# Shaping a minibinder against a DUF2846 protein

The target is a DUF2846 domain-containing protein from Cytophagales: MKNKPIRKLFLIVIIFSLFSCERRKSLYIYISNESYDQKEVPINVFIDDSLYIEDTIHFSIVSNNFDSYVFKIDNGDHEVKVVTDNLIEIKEIDFPKENYLTILYRYKLLGQEGREFYKNLYGKDHGYDTVLNPKQILIGIEENQDHVMY

The starting design is a 74-residue minibinder: SNHYLLPYDPAQARIDMALLRELLRMNDAGEVDVSAEDVRQIKIILDALENSKSQEVLTLAFNAAMRKIAKYYG

In silico complex, binder last:
Amino acid sequence: MKNKPIRKLFLIVIIFSLFSCERRKSLYIYISNESYDQKEVPINVFIDDSLYIEDTIHFSIVSNNFDSYVFKIDNGDHEVKVVTDNLIEIKEIDFPKENYLTILYRYKLLGQEGREFYKNLYGKDHGYDTVLNPKQILIGIEENQDHVMY
Amino acid sequence: SNHYLLPYDPAQARIDMALLRELLRMNDAGEVDVSAEDVRQIKIILDALENSKSQEVLTLAFNAAMRKIAKYYG
Repeated sequence: MKNKPIRKLFLIVIIFSLFSCERRKSLYIYISNESYDQKEVPINVFIDDSLYIEDTIHFSIVSNNFDSYVFKIDNGDHEVKVVTDNLIEIKEIDFPKENYLTILYRYKLLGQEGREFYKNLYGKDHGYDTVLNPKQILIGIEENQDHVMY
Repeated sequence: SNHYLLPYDPAQARIDMALLRELLRMNDAGEVDVSAEDVRQIKIILDALENSKSQEVLTLAFNAAMRKIAKYYG
């Protein structure tokens, strides 16, 4: 037989505890691979030299398709370090004032439309720049104490 | 490093378009000497900056515009 009154009380306590944790400010990190020419990027995120995120981020053509992460950290200044392959980007944040981070990875080479434009413009299909977006990590920081983008 | 493209900047592109249109006007008036090939290329650049919906084409046209401006405006 199921013990329904004890299960409901236990579930209510768990739900209330989760809501109590949610009232404290959290650090929100959102990561997107916007690289048309690197479909999978290994990304590590360190906060004060401790590893918080170790993941492979897949390219998505859909905007707002972020991998999302939520952490509880101490108040005060923190160093956030984002590492991919040979790229490192570092930002300092003042938590909980700055509690919302976006991490974008970009890499894009010249595609068909660009090659056609160059042929029209220059009359040939070689001898011009082929990198539209160099490999780069872009870190955005917001002071959004109550806003969470889903 | 030497082969990178600057990102498309719509506000700067509008300024660059005005400079390129003035360059064509001055050439038509005999006030400057713009080669026939550069006239052809400038018209293609202006058409792309005005009408293209491709971010790739806009980026290429923006960079090409800056190179023409550097050549003629210094």

The binder rests two helices on a helical stretch of the target. From helix 2, I44, I45 and A48 cover target F117, N120 and L121. From helix 3, V57, L60 and A61 gather around target F117, while E56 meets the target backbone at G111 and G114. In the binder's N-terminal loop, L5 touches target D129 and L132.

All structures here are modeled, so every binding effect is a prediction rather than a measurement. Each candidate is built on the running best and compared with it.

## Helix 3 and its surroundings

How do E56Q and L60Y together change affinity for the target? They probably lower it greatly. E56 hydrogen-bonds to the target backbone, and L60 nestles among target L110, G114, F117 and Y118. The candidate has no reliable modeled position, so its new contacts are unknown.

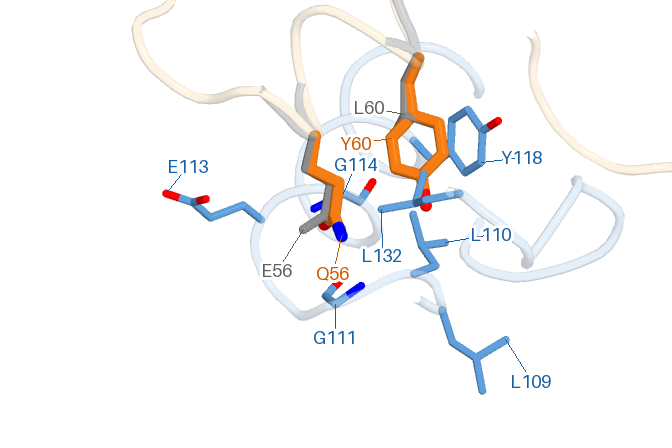
E56Q and L60Y overlaid on the earlier pose, with old side chains gray, new ones orange and target residues, including G111, G114 and Y118, blue. In every panel, a dashed line is a polar contact in that particular model; the description keeps to bonds found in a majority of the models.

Had the binder carried L60Y and A61W, would it hold on more firmly? No, far less firmly, by prediction. Both original residues touch target F117, and two large rings may not fit there. Again, no dependable pose emerges.

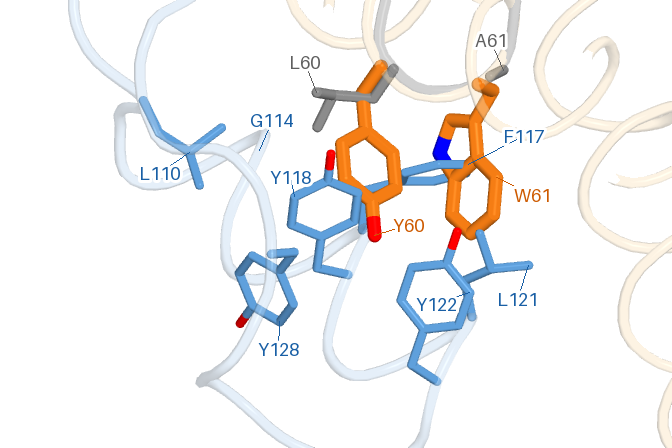
L60Y and A61W overlaid on the earlier pose, near target F117, Y118 and L121.

Do L5R and L60Y weaken or strengthen the association? They are predicted to weaken it sharply, leaving the pose uncertain. L5R puts a charge where leucine touched target L132. All three candidates share L60Y, suggesting that tyrosine crowds its site, though it is never tested alone.

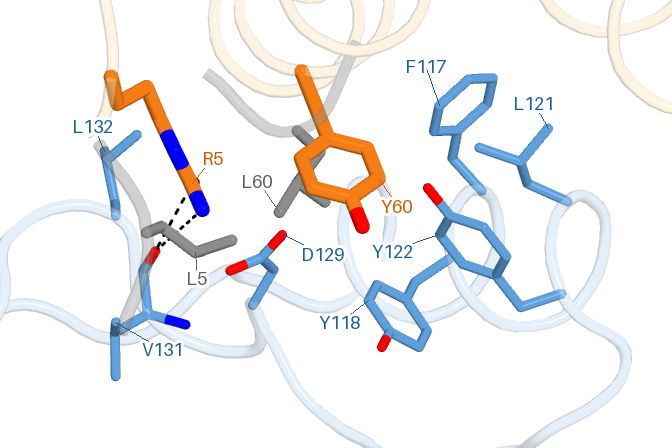
L60Y and L5R with target F117, Y118, D129 and L132.

## The N-terminal loop and helix 2

Does H3E give tighter, looser or similar binding? Similar, in the model. H3 only grazes target D129 and V131. Glutamate hydrogen-bonds to target N133 through its own backbone, which needs no particular side chain. The starting design remains the running best.

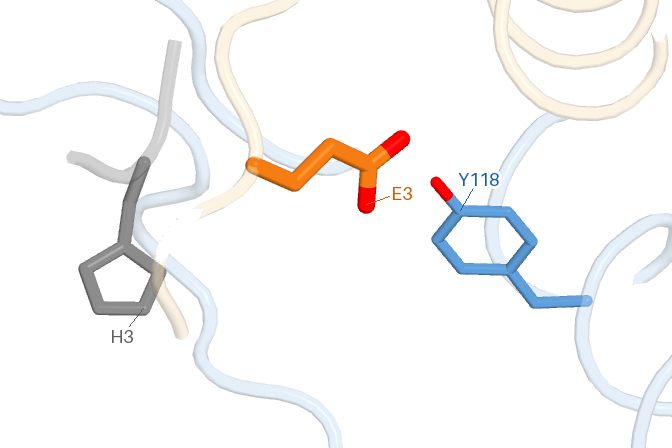
H3E near target Y118, with the old binder overlaid on the new pose.

Should we expect P7K and I45L to leave binding intact or change it? The prediction is a change for the better. P7 has no stable contact, whereas lysine lies against target E34 and I61 and hydrogen-bonds to the backbone of target S60 and V62. L45 keeps isoleucine's contact with target L121 and adds F117. Helix 3 also gains contacts with target Y36, I61 and K108. Either substitution could be responsible, and both enter the running best.

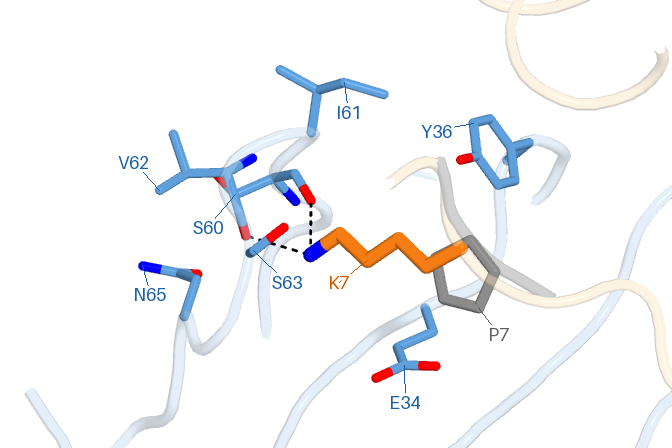
P7K near target E34, S60, I61 and V62, with the old binder overlaid on the new pose.

How do L5F and Q55E affect affinity? They probably raise it. L5 packs against target K108 and L132; the broader phenylalanine also covers N133, although the backbone hydrogen bond there drops out. In helix 3, E55 touches target I61 just as glutamine did. The ring's extra coverage may help, but the effects are not separated. Both are carried forward.

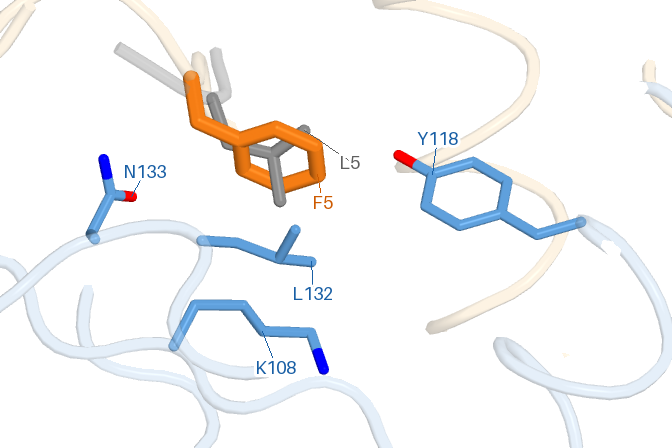
L5F with target K108, L132 and N133.

With L6H and I44Y, would the binder grip more firmly? No, less firmly, the model suggests. L6 brushes target R106, and histidine finds no steady partner. Y44 retains isoleucine's packing on target F117, N120 and L121 and adds a hydrogen bond to N120, but binder F5 loses target N133. An added hydrogen bond does not guarantee improvement.

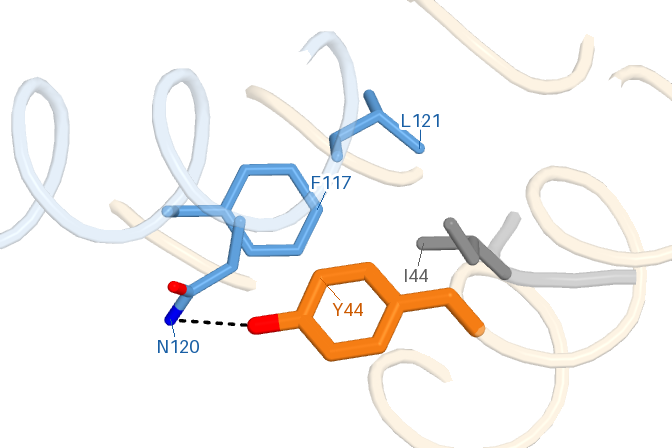
I44Y with target F117, N120 and L121.

Do H3I and F5S weaken or strengthen the association? They are expected to weaken it. Position 3 moves from target L138 to Y118 and L132, while little serine keeps none of phenylalanine's contacts. Binder Y4 takes over target K108 and L132, and binder K7 loses target E34, S60 and I61. Removing the ring plausibly unsettles the loop.

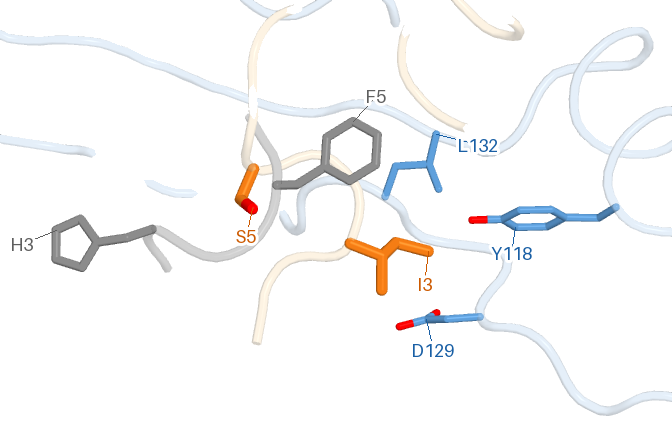
H3I and F5S near target Y118, D129 and L132, with the old binder overlaid on the new pose.

## Along both helices and the target's loops

What is the verdict on F5Y with E56S: tighter, looser or the same? About the same, as computed. Tyrosine keeps the packing on target L132, but not K108 or N133, and bonds to N133 through its backbone. S56 exchanges glutamate's salt bridge to target K108 for a hydrogen bond, and its backbone partners shift from target G111 and G114 to L109 and L110. It also removes a negative charge near target E113, so gains and losses may cancel. Neither is kept.

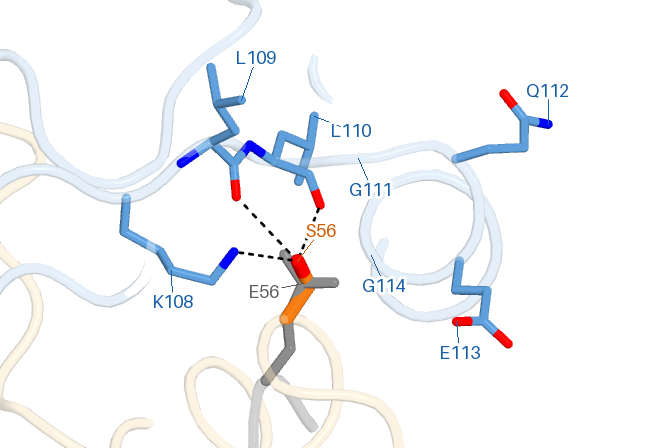
E56S with target K108, L109, L110 and E113.

Should A64M leave binding intact or change it? Expect a change for the worse. In helix 3, A64 scarcely reaches target L121 and Y122. Methionine packs on L121, but binder Q41 loses target Y122, and binder F5 loses target K108 and N133. The longer side chain may nudge the binder out of position.

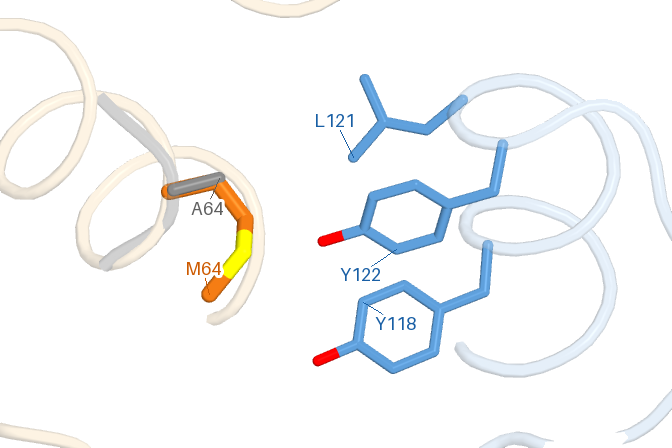
A64M with target Y118, L121 and Y122.

What do K7V and E56R do to affinity? They probably lower it. Valine touches target E34 and S63 but cannot make lysine's side-chain hydrogen bonds. R56 leaves target K108, G111 and G114 for Y36, a salt bridge with D37 and the L109 backbone. These new partners apparently do not repay the losses.

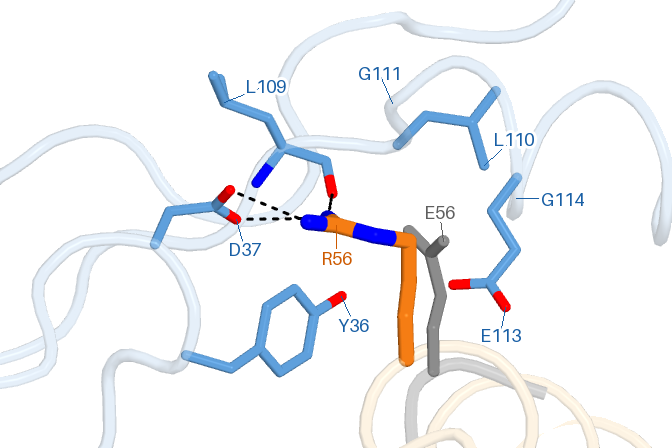
E56R with target Y36, D37, L109 and G111.

Had the binder carried R40W and A61Y, would it hold more firmly? No, much less firmly in the prediction, with no trustworthy pose. In helix 2, R40 hydrogen-bonds to the backbone of target N120 and L121, which a rigid tryptophan is unlikely to reproduce. Tyrosine may also crowd target F117, where A61 sits.

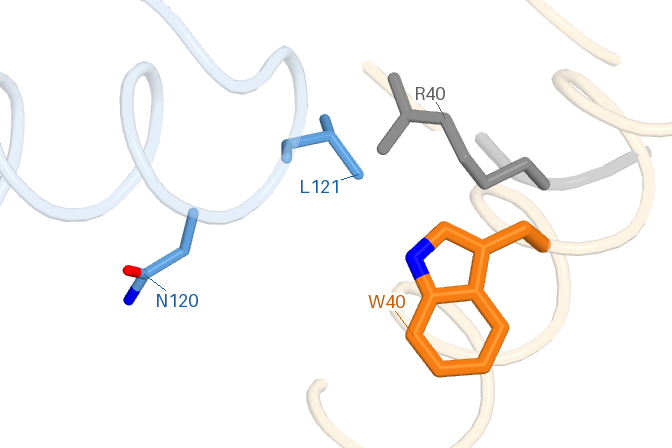
R40W with target N120 and L121.

Do L6I and L45W weaken or strengthen the association? The model has them weakening it. Position 6 skims target R106 either way. L45 bridges target F117 and L121, but tryptophan reaches only L121, and binder R40 and F5 both lose contacts. A poorly fitting ring is the likelier cause.

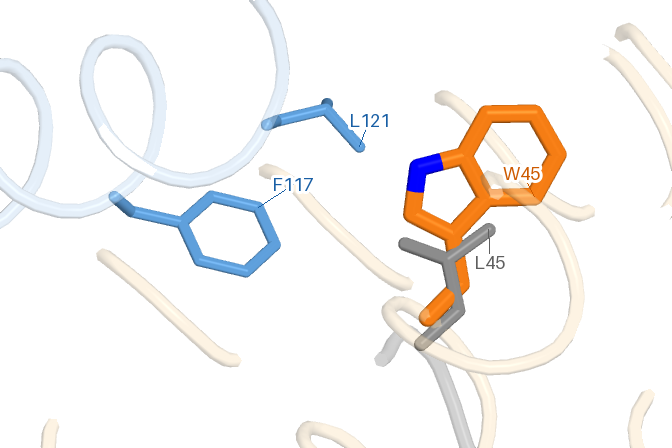
L45W with target F117 and L121.

Do E55D and L60G make binding tighter, looser or no different? Much looser, by prediction. The shorter D55 still touches target I61. Glycine, however, gives up leucine's packing on target L110 and G114 and hardly reaches F117 and Y118. It probably leaves a hydrophobic gap and may destabilize helix 3.

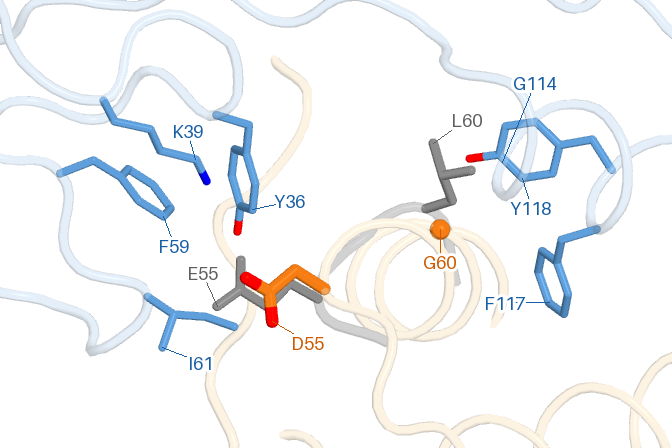
L60G and E55D with target I61, G114, F117 and Y118.

Should we expect K7V and E56Y to preserve binding or alter it? A large change for the worse is predicted. V7 touches target E34 and I61 but loses lysine's hydrogen bonds. Y56 rests on target Y36, with neither glutamate's salt bridge nor its bonds to the target backbone. Arginine fared less badly alongside the same K7V, perhaps because it retains polar partners.

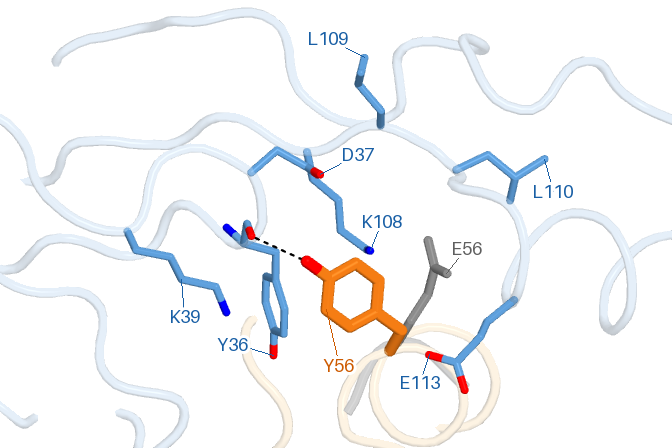
E56Y with target Y36, D37, K108 and L110.

How does T59A change affinity? It probably raises it. In helix 3, T59 packs against target Y36 and hydrogen-bonds to it. Alanine keeps only the packing, while binder K7 gains target F59. The smaller, helix-friendly residue may let the surfaces settle together, and it joins the running best.

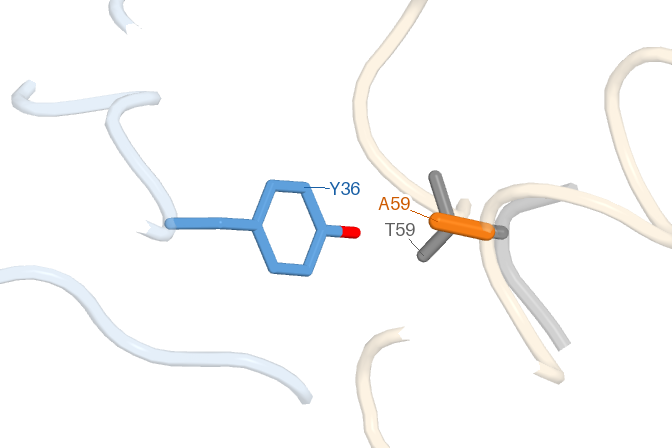
T59A with target Y36.

## The assembled interface

The best design combines L5F, P7K, I45L, Q55E and T59A, and is predicted to bind far better than the start, with a confidently modeled interface: SNHYFLKYDPAQARIDMALLRELLRMNDAGEVDVSAEDVRQIKILLDALENSKSEEVLALAFNAAMRKIAKYYG

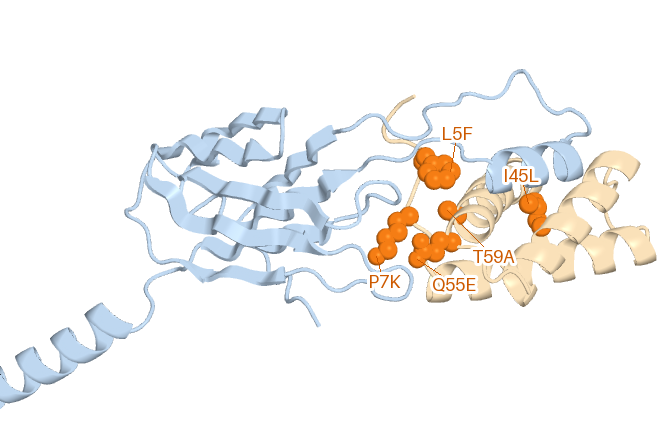
The whole complex, with the target pale blue, the binder pale orange and side chains changed from the start as orange spheres.

The predictions favor a snug hydrophobic surface over target F117 and L121, built from binder I44, L45, A48, V57, L60 and A61. They favor leucine at 60 and alanine at 59 and 64. Candidates with aromatic rings at 44, 45, 60 or 61, or glycine at 60, all fare worse, though each carries a second substitution.

In the binder's loop, the models favor a ring at 5 against target L132 and lysine at 7 reaching the target backbone around S60. Around the edges, binder R40 bonds to the backbone of target N120 and L121, E55 pairs with target K39, and E56 pairs with target K108. Serine appears tolerable at 56, but the predictions argue against bulky residues there, a shortened side chain at 7, and extra bulk over the target's helix.